Scientist: The target is a nucleotidyltransferase domain-containing protein from Sedimentibacter, possibly just one domain of it: MINSILINYKLINELKIHENLKEDILKCVQIIVAERIPIKKIGLFGSCSRGEANATSDIDLVVITNHQTTRVERGLIFDAVNCIDLNTKCDIVFYTDEQLISSSRWFEKSIKENVIWIGGI

The starting binder is a nanobody, numbered sequentially along its chain: QVQLQESGGGLVQAGGSLRLSCAASGHTFSIYVVGWFRQAPGKEREFVGAIFWKAGVTSYADSVKDRFTISRDNAKNTVYLEMNNLKPEDTAVYYCAAVTRSGGSLRSSGPYEYWGQGTQVTVSS

Predicted structure:
């Protein structure tokens, strides 16, 4: 194990979303934090973070890393997530702090506005 | 170098339960995923389920979902397959297998580098 990320289980359990989504979020986060990449923190964004999710809504996760991830590293994570039993789709995007903070693009701004940090150092 | 040994197979009546064990030895800290596969006579080896060694997250084939449970005991380096409500169609040789690193599909046998010898499960009607 390379990462010492702490998952905020209490925060995940207290989210105002369907229990199936909480289960899927926890599974995905547990897999991601177990990977050998330099993770700094993990956040939930999208409809789940805005309180607009239904039982079949996508899960959107943002992973903040110390260095930009390689395509191989991201591919391993995507393969692992595709192997697990999820009730819905889990989308994962990767940024360094600098990439996310400095971006003026609408997508990254929407992440910054609504993200709920559910794991971190 | 990882070695795997299954145990716990046997004969059971339909509706019954069995627990299989997969004991891992050698470089167990390098294990990424332990998978369970089964092979019935005349059929290809098929995926049953898997557990991510460190994360503890499990995944199952549709045919066994809700009846089978995979767990691990890290202190014993052992993975368990608890099989409930067994059916004659579950009759097969059950194998555990391990991946230490792979970019391939973890629900197919190809990525799995280390295999146990198998344990026979027979479900009578």
């Amino acid at each position: 194990m390379i990462n010492s990320i702490l998952i905020n289980y209490k925060l995940i359990n207290e989210l105002k979303i369907h229990e199936n989504l909480k289960e899927d979020i926890l599974k995905c986060v547990q897999i991601i934090v177990a990977e050998r990449i330099p993770i700094k923190k993990i956040g939930l964004f999208g409809s789940c973070s805005r309180g607009e999710a239904n039982a079949t809504s996508d899960i959107d996760l943002v992973v903040i890393t110390n260095h930009q991830t390689t395509r191989v590293e991201r591919g391993l994570i995507f393969d692992a997530v595709n192997c697990i039993d999820l009730n819905t789709k889990c989308d994962i995007v990767f940024y360094t702090d600098e990439q996310l903070i400095s971006s003026s693009r609408w997508f990254e701004k929407s992440i910054k506005e609504n993200v709920i940090w559910i794991g971190g150092i | 170098q990882v070695q795997l040994q299954e145990s716990g197979g046997g004969l059971v009546q339909a509706g019954g339960s069995l627990r299989l064990s997969c004991a891992a030895s050698g470089h167990t800290f390098s294990i990424y995923v332990v998978g369970w596969f089964r092979q019935a006579p005349g059929k290809e080896r098929e995926f049953v389920g898997a557990i991510f060694w460190k994360a503890g997250v499990t995944s199952y084939a549709d045919s066994v979902k809700d009846r089978f449970t995979i767990s691990r005991d890290n202190a014993k380096n052992t993975v368990y397959l608890e099989m409930n409500n067994l059916k004659p169609e579950d009759t097969a040789v059950y194998y555990c297998a391990a991946v230490t690193r792979s970019g391939g599909s973890l629900r197919s046998s190809g990525p799995y580098e280390y295999w146990g010898q198998g344990t026979q499960v027979t479900v009578s009607s």

How does it sit?

Colleague: The structures and binding outcomes here all come from prediction, and none is measured. In CDR2, the binder's Phe52 lies against the target's Ile31, Ala80, Cys83 and Ile84, with Ala55 and Val57 extending that largely nonpolar contact. In CDR3, Leu106 and Arg107 meet the target's Cys83, and Arg107 forms a salt bridge with the target's Asp85. In CDR1, Tyr32 hydrogen-bonds to the target's Glu35.

Scientist: What happens with Phe52Leu, Ala55Val, Ser105Lys and Ser108Tyr together?

Colleague: That variant is expected to reduce affinity sharply, and it has no reliable placement on the target. It reshapes both CDR2 residues 52 and 55 where they touch the target's Ile31, and enlarges two CDR3 serines that had no stable contact. No single edit can be blamed.

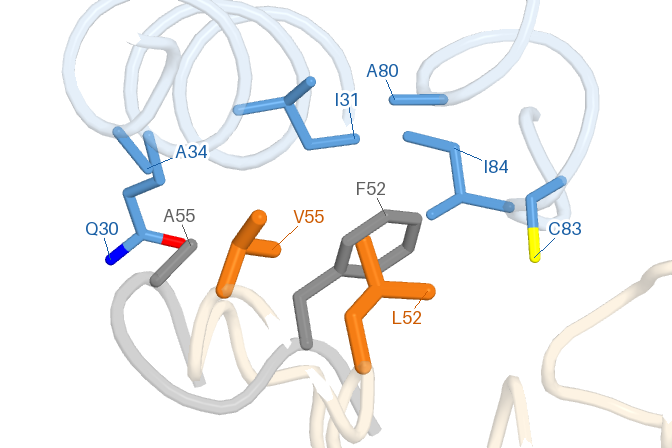
Phe52Leu and Ala55Val near the target's Ile31, Ala80, Cys83 and Ile84, with old side chains gray, new ones orange and target residues blue. Each close-up shows one of several predicted models, with close polar atoms joined by dashes; the description keeps to bonds found in a majority of the models.

Scientist: And Phe52Leu, Ala55Val and Ser105Lys with Ser109Glu?

Colleague: Affinity is expected to fall relative to the start, though less steeply. The binder's Ser109 had no lasting contact, and the variant's position is again uncertain, so the contacts can't explain the difference.

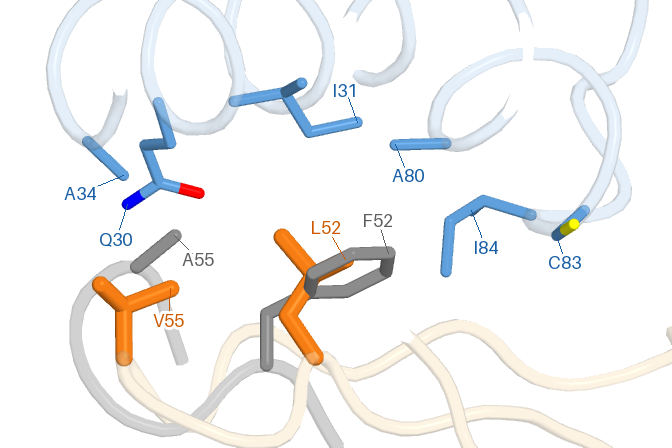
Phe52Leu and Ala55Val beside the target's Gln30, Ile31, Ala34 and Ile84.

Scientist: What about Ala55Gly, Gly104Phe, Leu106Phe and Ser108Arg?

Colleague: A large reduction in affinity is expected, with no dependable binding arrangement. Glycine removes the methyl group that met the target's Ile31. Aromatic rings replace Gly104, which grazed the target's Asp79, and Leu106, which rested against its Cys83. Crowding in CDR3 is plausible but unproven.

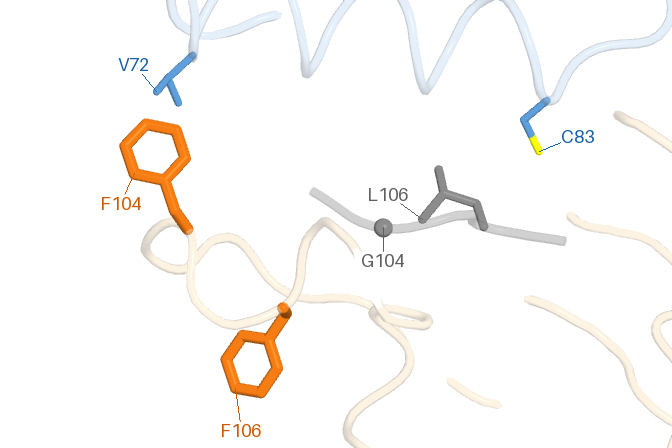
Gly104Phe and Leu106Phe near the target's Val72 and Cys83, with the variant laid onto the earlier design's pose.

Scientist: What does Arg107Tyr do alone?

Colleague: It is expected to reduce affinity. The arginine touched the target's Cys83, hydrogen-bonded to its backbone and paired with the target's Asp85. Tyrosine can't form that salt bridge, which may be why the variant finds no convincing position.

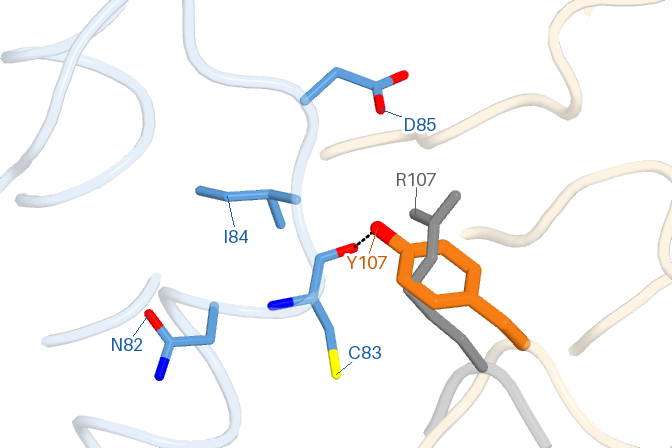
Arg107Tyr beside the target's Asn82, Cys83, Ile84 and Asp85.

Scientist: And Val57Trp?

Colleague: Expect a steep drop in predicted affinity. The valine nestled among the target's Lys27, Gln30, Ile31 and Ile84. With tryptophan, no trustworthy complex emerges, suggesting that its double ring is too big for the space.

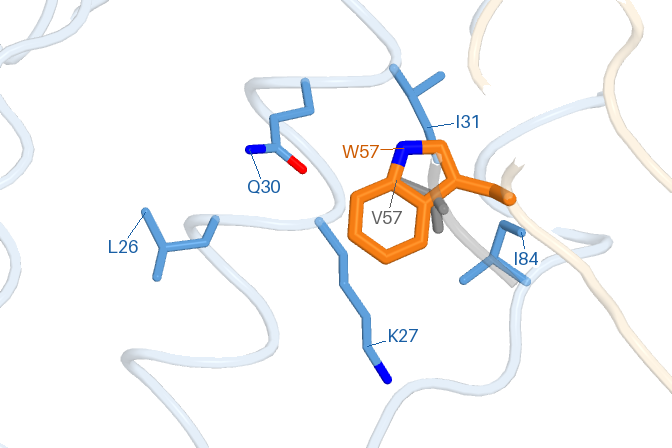
Val57Trp among the target's Leu26, Lys27, Gln30, Ile31 and Ile84.

Scientist: How does the combination of Tyr32Trp, Ala55Val, Gly103Tyr and Arg107Pro fare?

Colleague: It is expected to reduce affinity greatly, and its placement is unresolved. Tryptophan lacks the hydroxyl of Tyr32, which hydrogen-bonded to the target's Glu35. Proline gives up the salt bridge to the target's Asp85 and constrains CDR3. The other edits add bulk near the target's Ile31 and Asp79. Any of these could contribute.

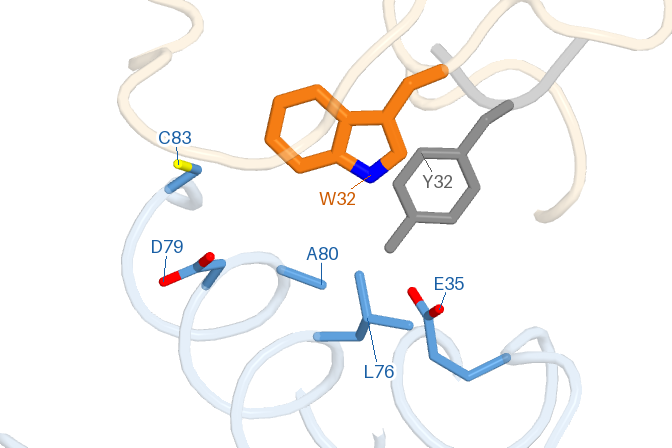
Tyr32Trp near the target's Glu35, Leu76, Asp79, Ala80 and Cys83.

Scientist: What about Lys54Tyr, in CDR2?

Colleague: Affinity is expected to stay about the same, so the start remains the best design so far. The lysine sat near the target's like-charged Arg36, while the neutral tyrosine only brushes the target's Ala34. The binder's Tyr32 gains a hydrogen bond to the backbone of the target's Leu76, but Val57 loses touch with the target's Gln30. These changes may offset one another.

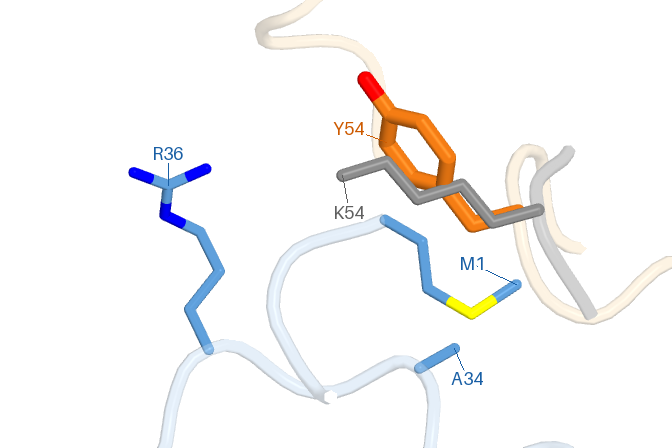
Lys54Tyr near the target's Met1, Ala34 and Arg36.

Scientist: And Ser105Lys by itself?

Colleague: That edit is expected to enhance affinity, and it is carried forward in the best design so far. Neither serine nor lysine makes a persistent target contact at this CDR3 position, so its contacts don't explain the gain. It was also in the first two variants, which shows how a group can conceal a useful edit.

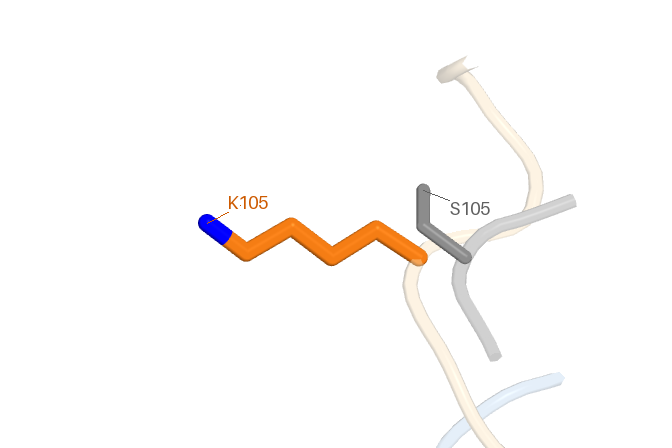
Ser105Lys, with no target residue close enough to be drawn.

Scientist: On that background, what does Phe29Ser do?

Colleague: It is expected to reduce affinity. Neither side chain holds the target, yet the binder shifts. Its Tyr32, Val33 and Phe47 pick up contacts with the target's Ala80, Cys83 and Ile84, respectively, while Ala55 and Val57 leave the target's Ile31, and Val57 also leaves Lys27. The phenylalanine may support the shape of CDR1 from within.

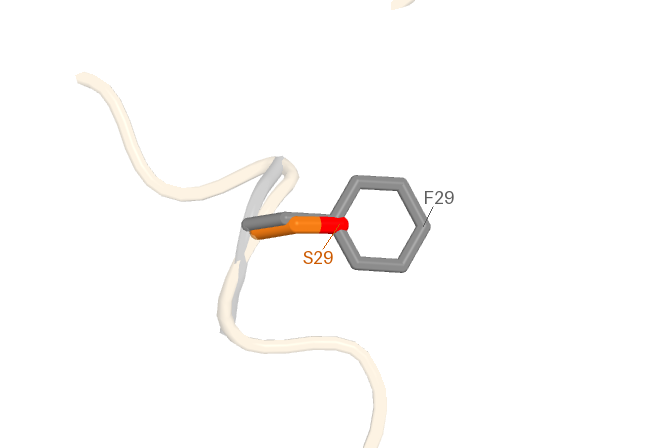
Phe29Ser, with the old binder laid onto the new pose and no target residue close enough to be drawn.

Scientist: What comes of Lys54Tyr, Val57Ala, Ser59Gly and Arg107Ala?

Colleague: Affinity is expected to be much lower, with no credible docked structure. Lys54 now touched the target's Met1. The other edits trim side chains from the interface: Val57 beside the target's Ile31 and Ile84, Ser59 at the backbone of its Cys83, and Arg107 at its Asp85. The combined loss is a likely cause.

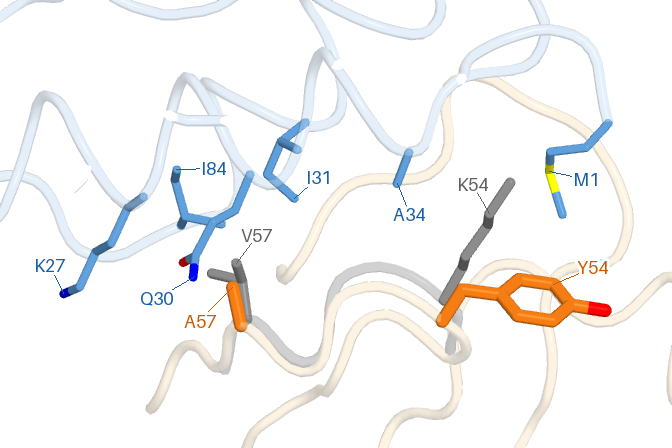
Lys54Tyr and Val57Ala near the target's Met1, Lys27, Ile31 and Ala34, with the variant laid onto the earlier design's pose.

Scientist: And Phe52Ile, Val57Thr, Gly104Tyr and Arg107Phe?

Colleague: These too are expected to reduce affinity substantially, leaving the binder's position in doubt. Isoleucine and threonine change the shape and polarity facing the target's Ile31 and Ile84. Tyrosine replaces a glycine whose backbone hydrogen-bonded to the target's Asp79, and the salt bridge from position 107 is again impossible. Their effects can't be separated.

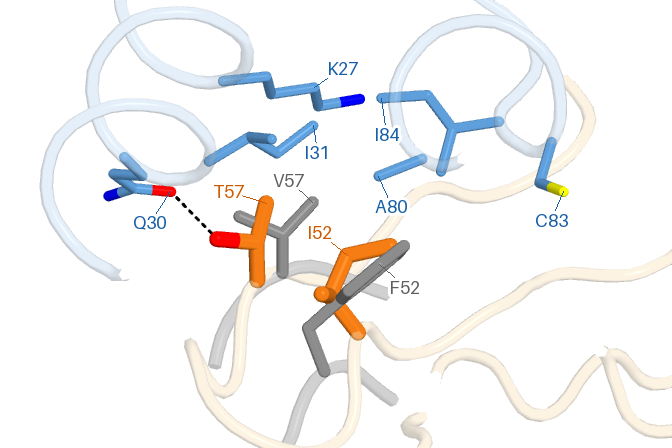
Phe52Ile and Val57Thr near the target's Lys27, Ile31, Ala80 and Ile84.

Scientist: What does Ser108Tyr do on its own?

Colleague: Reduced affinity is expected. The tyrosine reaches the target's Cys83, which the serine did not, and the binder's Arg101 gains a salt bridge with the target's Glu35. However, the binder's Ser59 loses its hold on Cys83, and Tyr60 loses a backbone hydrogen bond to the target's Asp85. The new contacts apparently don't repay the lost ones.

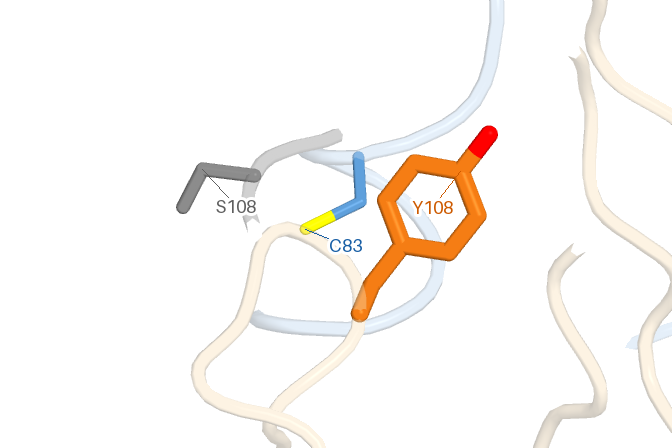
Ser108Tyr beside the target's Cys83, with the old binder laid onto the new pose.

Scientist: What about Phe52Leu, Trp53Ile, Thr100Arg and Ser102Ala?

Colleague: Together they are expected to enhance affinity, and all four enter the best design so far. The binder shifts. Leu52 keeps the target's Ile31 and Ile84 but lets go of Ala80 and Cys83. Ala102 meets the target's Asp79 and Cys83, whereas the serine touched its Leu76. Positions 53 and 100 have no stable target contact before or after.

Elsewhere, the binder's Lys54 gains a salt bridge with the target's Glu35, the Thr58 backbone hydrogen-bonds to the target's Lys27, and Lys105 bonds to the backbone of the target's Asn82. In exchange, Tyr32 no longer rests against Glu35, Val57 leaves Ile31, and Ser59 loses its hydrogen bond to Cys83. The new polar links may explain the gain, but no one edit earns the credit.

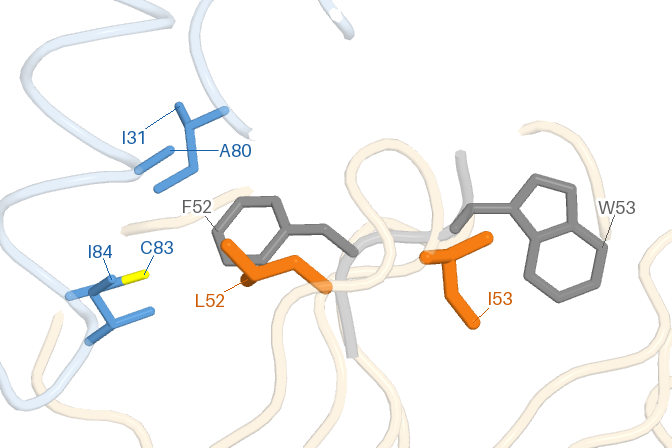
Phe52Leu and Trp53Ile near the target's Ile31, Ala80, Cys83 and Ile84.

Scientist: From there, what does Leu106Glu do?

Colleague: It is expected to reduce affinity severely. Leucine lay against the target's Cys83 and Ile84, with a hydrogen bond between its backbone and that of Cys83. The glutamate variant has no well-defined placement, probably because burying a charge against these nonpolar side chains is costly.

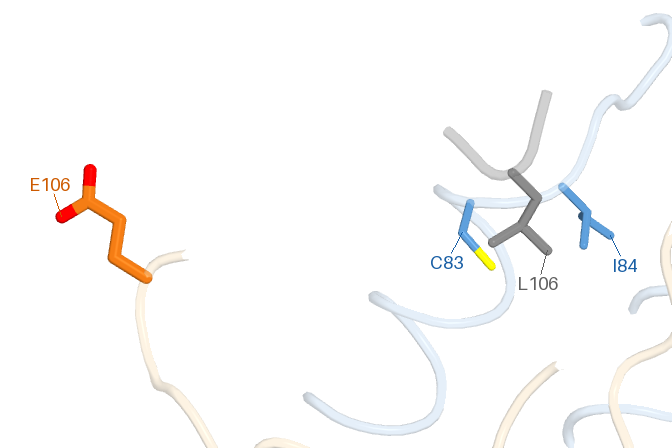
Leu106Glu beside the target's Cys83 and Ile84, with the variant laid onto the earlier design's pose.

Scientist: And Leu106Ile?

Colleague: Enhanced affinity is expected, and the edit is kept. Isoleucine preserves the backbone hydrogen bond and the contacts with the target's Cys83 and Ile84, while the binder's Tyr32 gains a hydrogen bond to the backbone of the target's Ala80. Still nonpolar but branched nearer the backbone, isoleucine may seat the loop better.

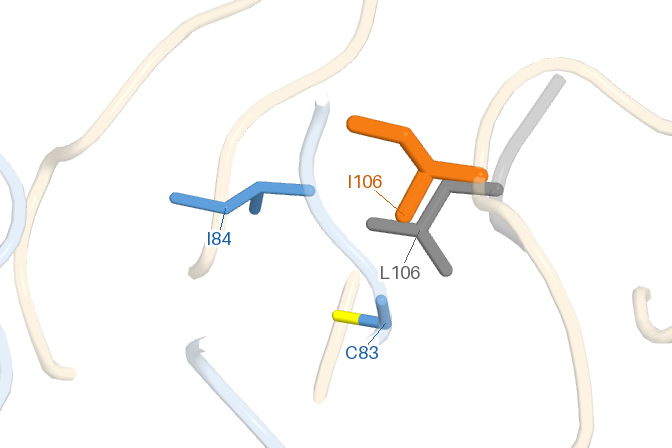
Leu106Ile against the target's Cys83 and Ile84.

Scientist: Which design is best overall?

Colleague: The one carrying Phe52Leu, Trp53Ile, Thr100Arg, Ser102Ala, Ser105Lys and Leu106Ile. It is expected to have much higher affinity than the start, although its predicted interface is only moderately certain. Its sequence is: QVQLQESGGGLVQAGGSLRLSCAASGHTFSIYVVGWFRQAPGKEREFVGAILIKAGVTSYADSVKDRFTISRDNAKNTVYLEMNNLKPEDTAVYYCAAVRRAGGKIRSSGPYEYWGQGTQVTVSS

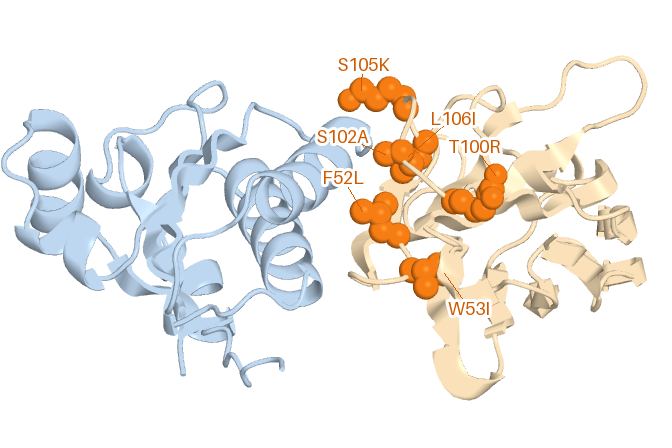
The whole final complex, with the target pale blue, the binder pale orange and side chains that differ from the start as orange spheres.

Scientist: So what does this target want from a binder?

Colleague: The predictions favor nonpolar side chains of modest size over the target's Ile31, Ala80, Cys83 and Ile84. In the binder, that means Ala55, Val57 and Ile106, with Leu52 supported only alongside its companion edits. Around that patch they favor polar partners: Arg107 for the target's Asp85, Tyr32 and Lys105 for the backbone of its Ala80 and Asn82, and, in the final arrangement, Lys54 for its Glu35. Binder backbone at positions 58 and 106 adds hydrogen bonds to the target's Lys27 and Cys83.

They disfavor tryptophan at binder position 57, a negative charge at 106 and tyrosine at 108. Every variant that replaces Arg107 has lower predicted affinity, and Phe29 appears worth keeping even without a steady contact of its own.